# Designing a minibinder against a DUF930 protein

The target is a DUF930 domain-containing protein from Hyphomicrobiales, and the sequence used here may be one domain of it. Its binding site spans helices, strands and loops.

Target sequence: MIALSLLAPSLVPRSFADDARTRASLQRLDLQMRLEQVCDLEAMERIGHETSLYRPDRAKSDVISHPKHLGDILSASGAAFRSGGRWYALSFICKASADHLKVLTFDYRIGDVIPEAKWTDYGLWR

The starting binder, 64 residues long: MDVLKNPVPFQLLIELIKAVNKYGLSDDIFDEFYDLMEKFKDSDDKGKLDEEFEALIKKYIEKK

Modelled complex:
């Protein structure tokens, strides 16, 4: 197969808001909820791309403890994500643009699996 | 229905949008998605919701 496309010049990094439907959905949220949603989405993308072990399909910032909203920064020491039918503790610090549509920085640490006995109290699954 | 204000339904919506873009799925799937959210509006059974959502995606992929 011969690729016939010319090499595109440098592309602007993609964000969730580059998709029109995604942007419209985010824009319907108030800024506080928007920050939580874009940071939770970023957590799943980053963990899925940066690890071979995890394929996140759900994330919540308000699980083991409440996240802190510090302007455009969401600090979540008690978050969690689901991968392979298990929930894992997660902490992250996420900074977004002022409109909360783009994640500018995202730093995270994956913790231990959350025991099934705790899921109901934490609002996790099934 | 306030799909956008709940973490799980919002993440399903974003996953749906990605699937529509990736596979070229019919926009009709959005009507069925919102029907599914209405079916589960008073339910805590998030596992069943996940199952039915996956089935919805598979149904539309197989229609192509």
């Amino acid at each position: 197969m011969i690729a016939l496309s010319l090499l595109a010049p440098s592309l602007v990094p993609r964000s969730f808001a580059d998709d029109a439907r995604t942007r419209a959905s985010l824009q319907r949220l108030d800024l506080q909820m928007r920050l939580e949603q874009v940071c939770d989405l970023e957590a799943m993308e980053r963990i899925g791309h940066e690890t071979s072990l995890y394929r996140p399909d759900r994330a919540k910032s308000d699980v083991i403890s409440h996240p802190k909203h510090l302007g455009d920064i969401l600090s979540a020491s008690g978050a969690a994500f689901r991968s392979g039918g298990r929930w894992y503790a997660l902490s992250f610090i996420c900074k977004a643009s002022a409109d909360h549509l783009k994640v500018l920085t995202f730093d995270y640490r994956i913790g231990d699996v959350i025991p099934e006995a705790k899921w109901t109290d934490y609002g996790l699954w099934r | 229905m306030d799909v956008l204000k709940n973490p799980v339904p919002f993440q399903l919506l974003i996953e749906l949008i990605k699937a529509v873009n990736k596979y070229g799925l019919s926009d009709d799937i959005f009507d069925e998605f919102y029907d599914l959210m209405e079916k589960f509006k008073d339910s805590d059974d998030k596992g069943k919701l996940d199952e039915e959502f996956e089935a919805l995606i598979k149904k539309y992929i197989e229609k192509k």

On the target, the site includes the helical residues Arg21, Leu41, Met44 and Glu45, the strand residues Arg58, Lys60 and Arg82, and the loop residues Trp125 and Arg126.

Every structure and outcome here is computed rather than measured. Each candidate is built from, and compared with, the best design so far, called the parent sequence. All mutations are in the binder.

## 1. K5L and D27V

Q: Is a candidate with K5L and D27V predicted to lose grip on the target?

A: Yes, its modelled grip loosens sharply, and no reliable pose emerges. In the parent sequence, the loop residue Lys5 only grazes the target's Met33, while Asp27 in helix 2 forms a salt bridge with the target's Arg21. Valine cannot supply that charge, a plausible cause, though the mutations are not tested separately. Both are dropped.

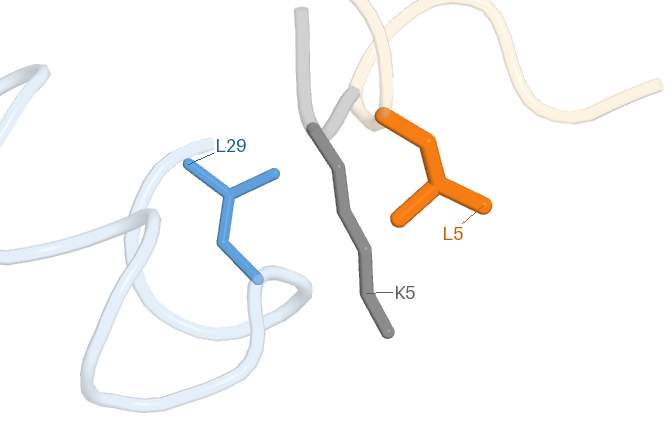
K5L and the target's Leu29, with the old side chain gray, the new one orange and target residues blue. Only one of the repeated predictions is pictured each time, with dashes for its possible hydrogen bonds; the description keeps to bonds found in a majority of the models.

## 2. L12E and K46E

Q: Do L12E and K46E weaken or strengthen the predicted association?

A: They weaken it greatly, leaving no dependable pose. Leu12 in helix 1 brushes the target's Arg58, and Lys46 in helix 3 lies near the like-charged target Lys60. Glutamates might seem to suit both neighbors, so the contacts do not explain the result. Neither is kept.

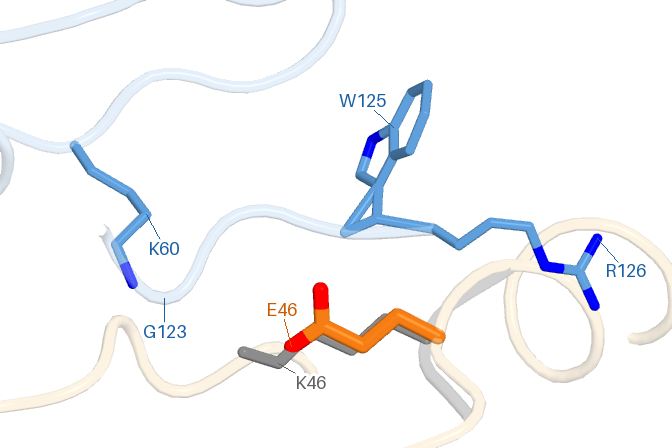
K46E, laid onto the parent's pose, with the target's Lys60, Trp125 and Arg126.

## 3. Q11E and L13K

Q: What is the computed verdict on Q11E with L13K?

A: Strongly detrimental, and the binder cannot be placed with confidence. In helix 1, Gln11 rests against the target's Met44 and hydrogen-bonds to the backbone of its Ala59, while Leu13 makes only glancing contact with target Ser25. Glutamate lacks glutamine's hydrogen-bond donor, and lysine may disturb the binder's own packing. Either could be responsible, and both are discarded.

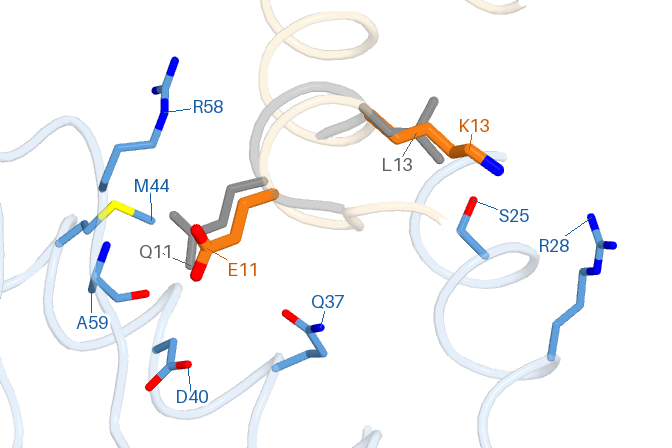
Q11E and L13K, laid onto the parent's pose, with the target's Ser25, Met44 and Ala59.

## 4. I14T and E15D

Q: Would I14T and E15D be expected to loosen the binder's grip?

A: Yes, the predicted grip loosens, and the pose changes. In helix 1, Ile14 lies against the target's Thr22 and Leu41, whereas Thr14 meets Leu41 and Met44. Asp15 retains Glu15's salt bridge to target Arg58 and also packs against it. A smaller, more polar residue at 14 and a shorter reach at 15 may fit less well. The parent sequence stays.

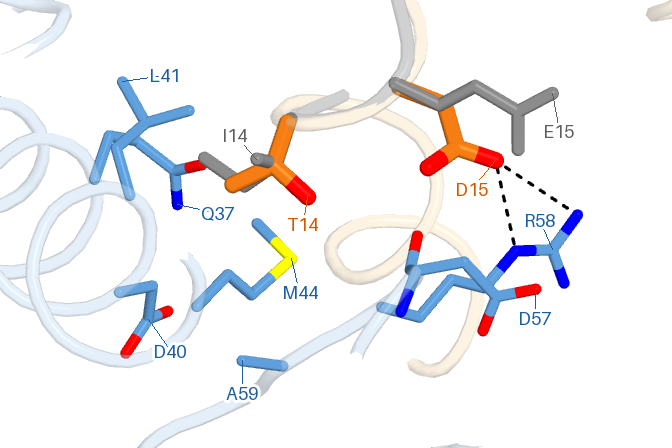
I14T and E15D, with the old binder laid onto the new pose, beside the target's Leu41, Met44 and Arg58.

## 5. D50E

Q: Does D50E weaken or strengthen the modelled association?

A: It strengthens it. Asp50 in helix 3 forms salt bridges with the target's Arg58 and Arg82. Glu50 keeps these and also packs against and hydrogen-bonds to target Trp125, probably because its extra methylene carries the same charge farther.

Elsewhere, binder Gln11 gains contact with Arg58, binder Leu4 leaves target Arg28, and binder Lys46 no longer sits near target Lys60. This candidate becomes the parent sequence.

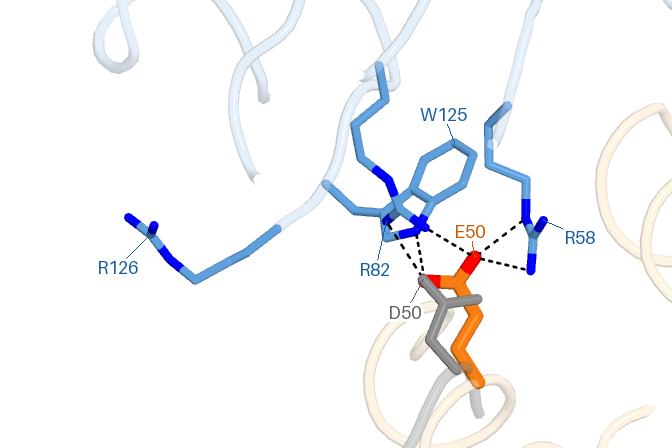
D50E with the target's Arg58, Arg82 and Trp125.

## 6. P7S and K46Y

Q: What verdict do the predictions give on P7S with K46Y?

A: Highly detrimental, with no trustworthy pose. In the parent sequence, Pro7 at the start of helix 1 sits against the target's Lys60, and Lys46 against its Trp125. Serine gives up proline's rigid ring, while tyrosine adds bulk. This pair alone cannot show which matters, and it is set aside.

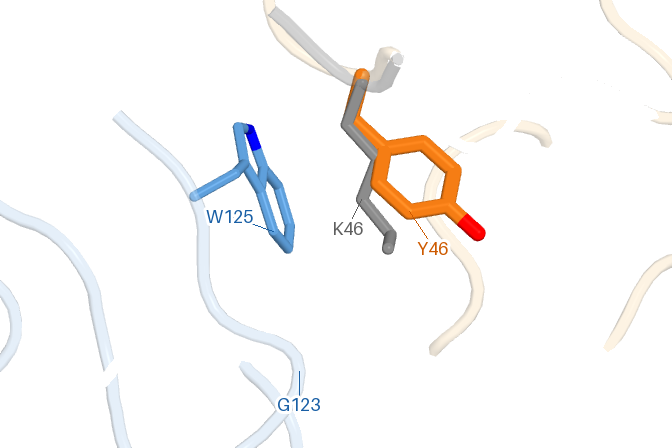
K46Y, laid onto the parent's pose, with the target's Gly123 and Trp125.

## 7. F30Y and E50Y

Q: Is a candidate carrying F30Y and E50Y expected to lose grip?

A: Yes, its predicted hold is far weaker. In helix 2, Tyr30 preserves Phe30's packing on the target's Arg21 and adds a hydrogen bond. Tyr50 lies against the target's Arg58 and Trp125 but forfeits Glu50's salt bridges and hydrogen bond. Losing the acid is the likelier cause, although it is not isolated. Neither mutation is retained.

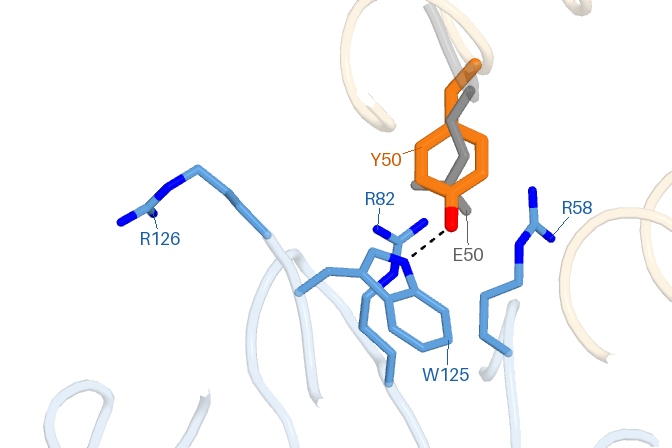
E50Y with the target's Arg58, Arg82 and Trp125.

## 8. K5Q

Q: Is K5Q predicted to weaken or strengthen the association?

A: Neither, to any real degree. Lys5 now packs against the target's Met33, with a backbone hydrogen bond to its Gln37. Gln5 touches target Leu29 instead. This loop position appears able to swap contacts at little cost, and Lys5 stays.

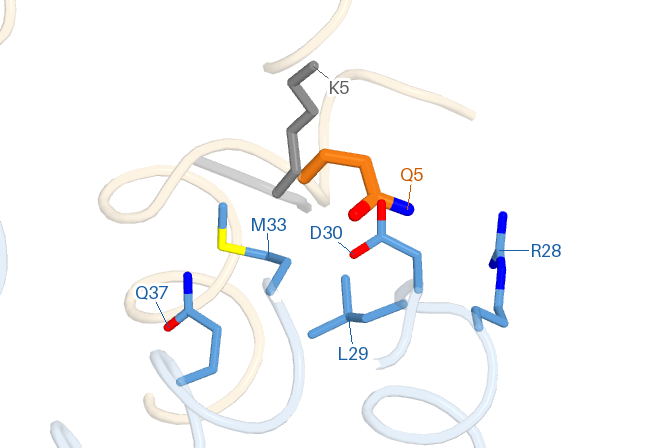
K5Q with the target's Leu29, Met33 and Gln37.

## 9. K46R

Q: What is the modelled verdict on K46R?

A: Roughly neutral. Arginine lies against the target's Trp125 just as lysine does. Both are long and positively charged, so the exchange probably offers the indole ring little that is new. The parent sequence is unchanged.

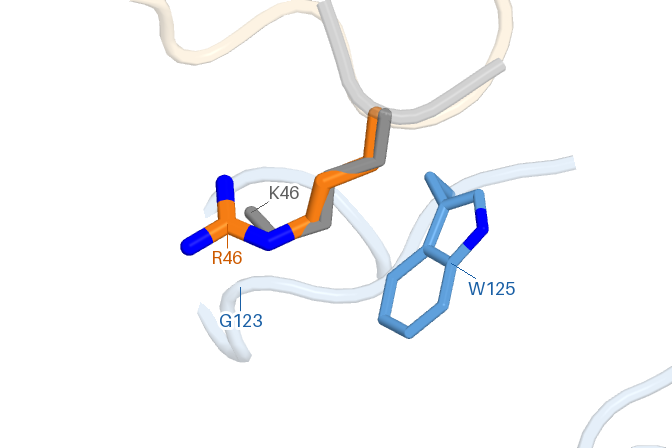
K46R with the target's Gly123 and Trp125.

## 10. L4K and E50Q

Q: Would L4K and E50Q cost the binder its predicted grip?

A: Yes, the computed loss is large, and no convincing pose is found. The loop residue Leu4 hydrogen-bonds to the target's Gln37 through its backbone, which lysine could also do. Glutamine matches Glu50 in size but has no charge to pair with the target's Arg58 and Arg82, making E50Q the stronger suspect. Both are dropped.

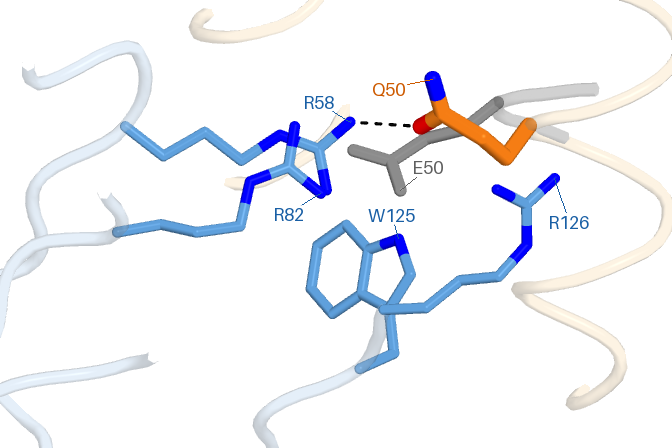
E50Q with the target's Arg58, Arg82 and Trp125.

## 11. L12Y

Q: Does L12Y weaken or strengthen the computed association?

A: It weakens it severely. Leu12 scarcely reaches the target's Arg58, whereas Tyr12 packs against it. Binder Leu4 and Pro7 also gain contacts, with target Arg28 and Met33 respectively. These additions do not explain the decline. Since the candidate with L12E also fares badly, leucine may help hold the binder's own shape, and it stays.

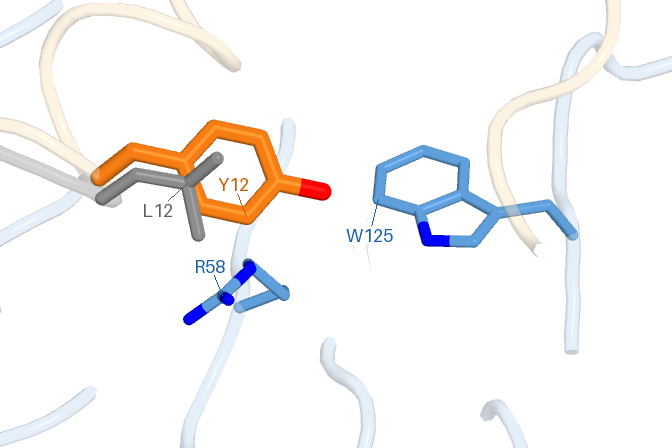
L12Y with the target's Arg58 and Trp125.

## 12. Q11E and E50N

Q: What is the predicted verdict on Q11E with E50N?

A: Very detrimental, and the binder adopts another pose. Gln11's contacts with the target's Met44, Arg58 and Ala59 backbone give way to a faint touch between Glu11 and target Lys60. Asn50 still meets target Trp125 but loses Glu50's salt bridges and hydrogen bond. Both positions shed polar interactions, so either may contribute. Neither mutation is kept.

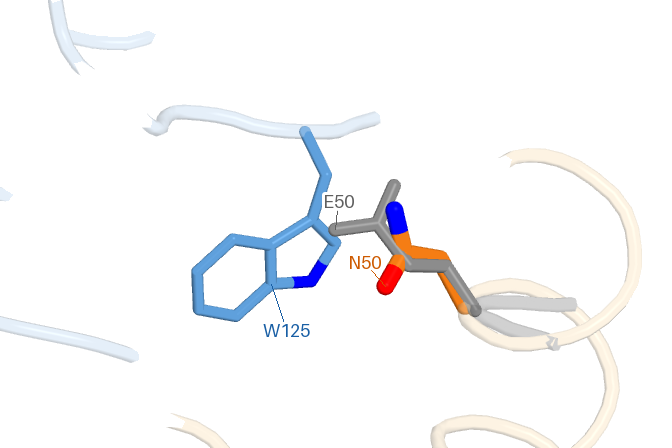
E50N, with the old binder laid onto the new pose, beside the target's Trp125.

## 13. L4R and K46Y

Q: If L4R and K46Y are made together, is the binder predicted to lose grip?

A: No, its modelled grip tightens. Arg4 loses Leu4's backbone hydrogen bond to the target's Gln37 and has no lasting target contact. Tyr46, like Lys46, packs against target Trp125, and an aromatic ring may suit that surface better, though neither mutation can be credited alone.

In hindsight, this points toward P7S as the problem in candidate 6, and toward E50Q in candidate 10. Both L4R and K46Y enter the parent sequence.

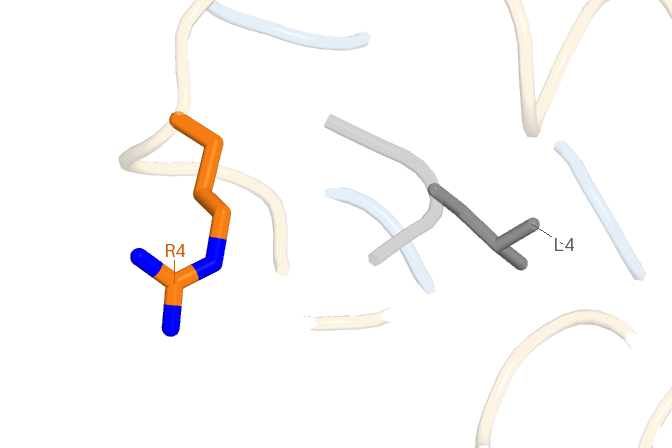
L4R, with the old binder laid onto the new pose and no target residue close enough to draw.

## 14. K18R

Q: Is K18R expected to weaken or strengthen the association?

A: It does neither appreciably. Lysine and arginine at this helix 1 position both form a salt bridge with the target's Glu45, suggesting that either positive group serves. Lys18 remains.

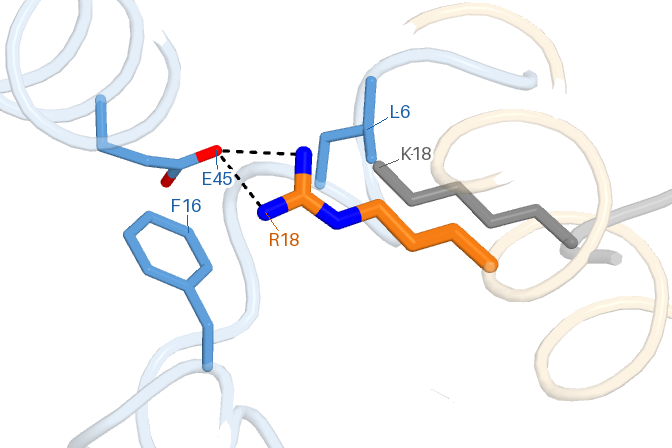
K18R with the target's Leu6, Phe16 and Glu45.

## 15. V8L and G47Q

Q: What verdict is computed for V8L with G47Q?

A: Beneficial. In helix 1, Val8 contacts the target's Trp125, and the longer Leu8 reaches its Arg58 as well. In helix 3, Gly47 hardly meets Trp125, whereas Gln47 lies against target Arg126. Binder Glu50 stops packing on Trp125 but keeps its hydrogen bond.

The larger side chains may fill out this region, and both generally favor helices more than the residues they replace. Their separate contributions are unknown, and both are carried forward.

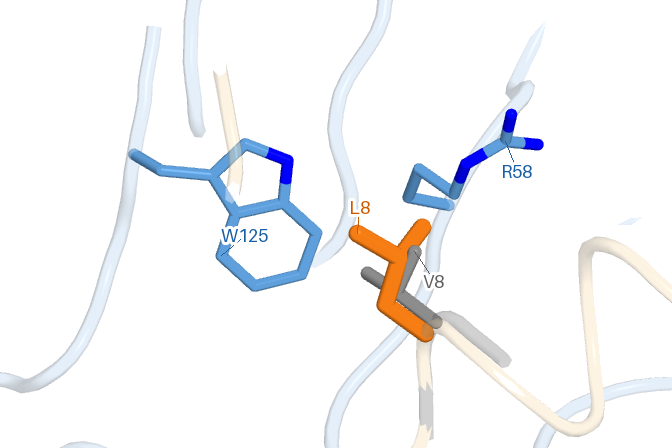
V8L with the target's Arg58 and Trp125.

## 16. Q47E and K48E

Q: Would Q47E and K48E loosen the predicted grip?

A: No, it stays about the same. Glu47 packs against the target's Arg126 as Gln47 does, without forming a salt bridge. Neither lysine nor glutamate at neighboring position 48 keeps a stable target contact. The added negative charge seems to find no useful partner, and the parent sequence is retained.

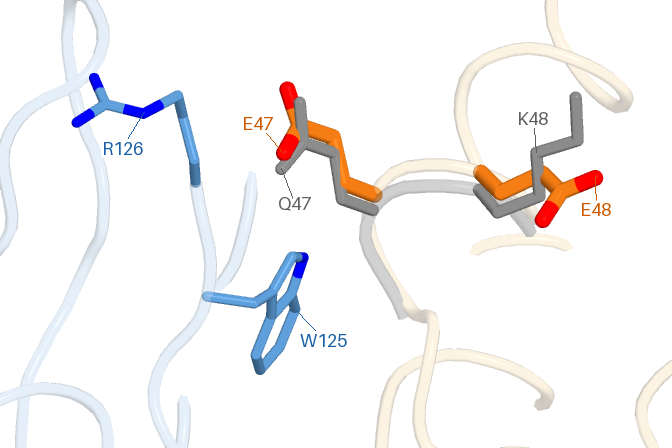
Q47E and K48E with the target's Trp125 and Arg126.

## 17. D27E

Q: Does D27E weaken or strengthen the predicted association?

A: It weakens it. Both acids form a salt bridge with the target's Arg21, so the contacts alone do not account for the difference. The shorter aspartate may already have the reach this spot needs, with less flexibility to give up. Asp27 stays.

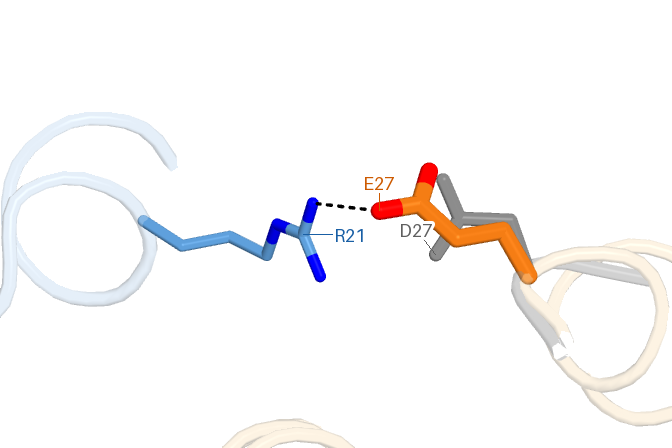
D27E with the target's Arg21.

## What this target wants from a binder

The best design is candidate 15, which carries L4R, V8L, K46Y, G47Q and D50E. It is predicted to bind far better than the starting binder, and its interface is modelled with confidence.

Final sequence: MDVRKNPLPFQLLIELIKAVNKYGLSDDIFDEFYDLMEKFKDSDDYQKLEEEFEALIKKYIEKK

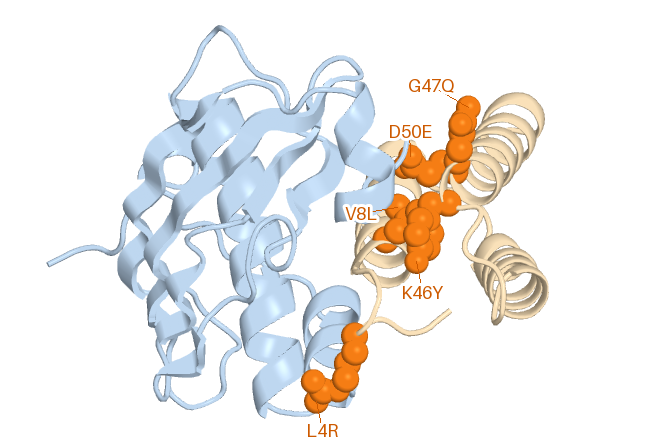
The final complex, with the target pale blue, the binder pale orange and side chains that differ from the start as orange spheres.

The predictions favor acids of particular lengths facing the target's arginines. Glutamate at binder position 50 pairs with Arg58 and Arg82 while reaching Trp125, Glu15 also pairs with Arg58, and aspartate at 27 suits Arg21. At binder position 18, lysine or arginine can meet the target's Glu45.

Helix 1 carries much of the modelled interface. Its Phe10 sits against the target's Ser25, Leu26, Leu29 and Gln37, its Ile14 against Thr22 and Leu41, and its neutral Gln11 hydrogen-bonds to the Ala59 backbone. Binder Ile17 and Phe30 pack against target Arg21, and binder Asn21 hydrogen-bonds to target Asp19. Phe10, Ile17 and Asn21 are never varied, so their importance is inferred from the structure. Around the target's Trp125 and Arg126, the predictions favor the combination of binder Leu8, Tyr46 and Gln47, while positions 4, 5 and 48 appear more tolerant.

The clearest changes to avoid are tyrosine at 12 and glutamate at 27, each tested alone. Paired mutations also argue against removing the charge at 50 or 27, making Gln11 acidic, replacing Pro7 or Leu13, and shortening Ile14 and Glu15 together.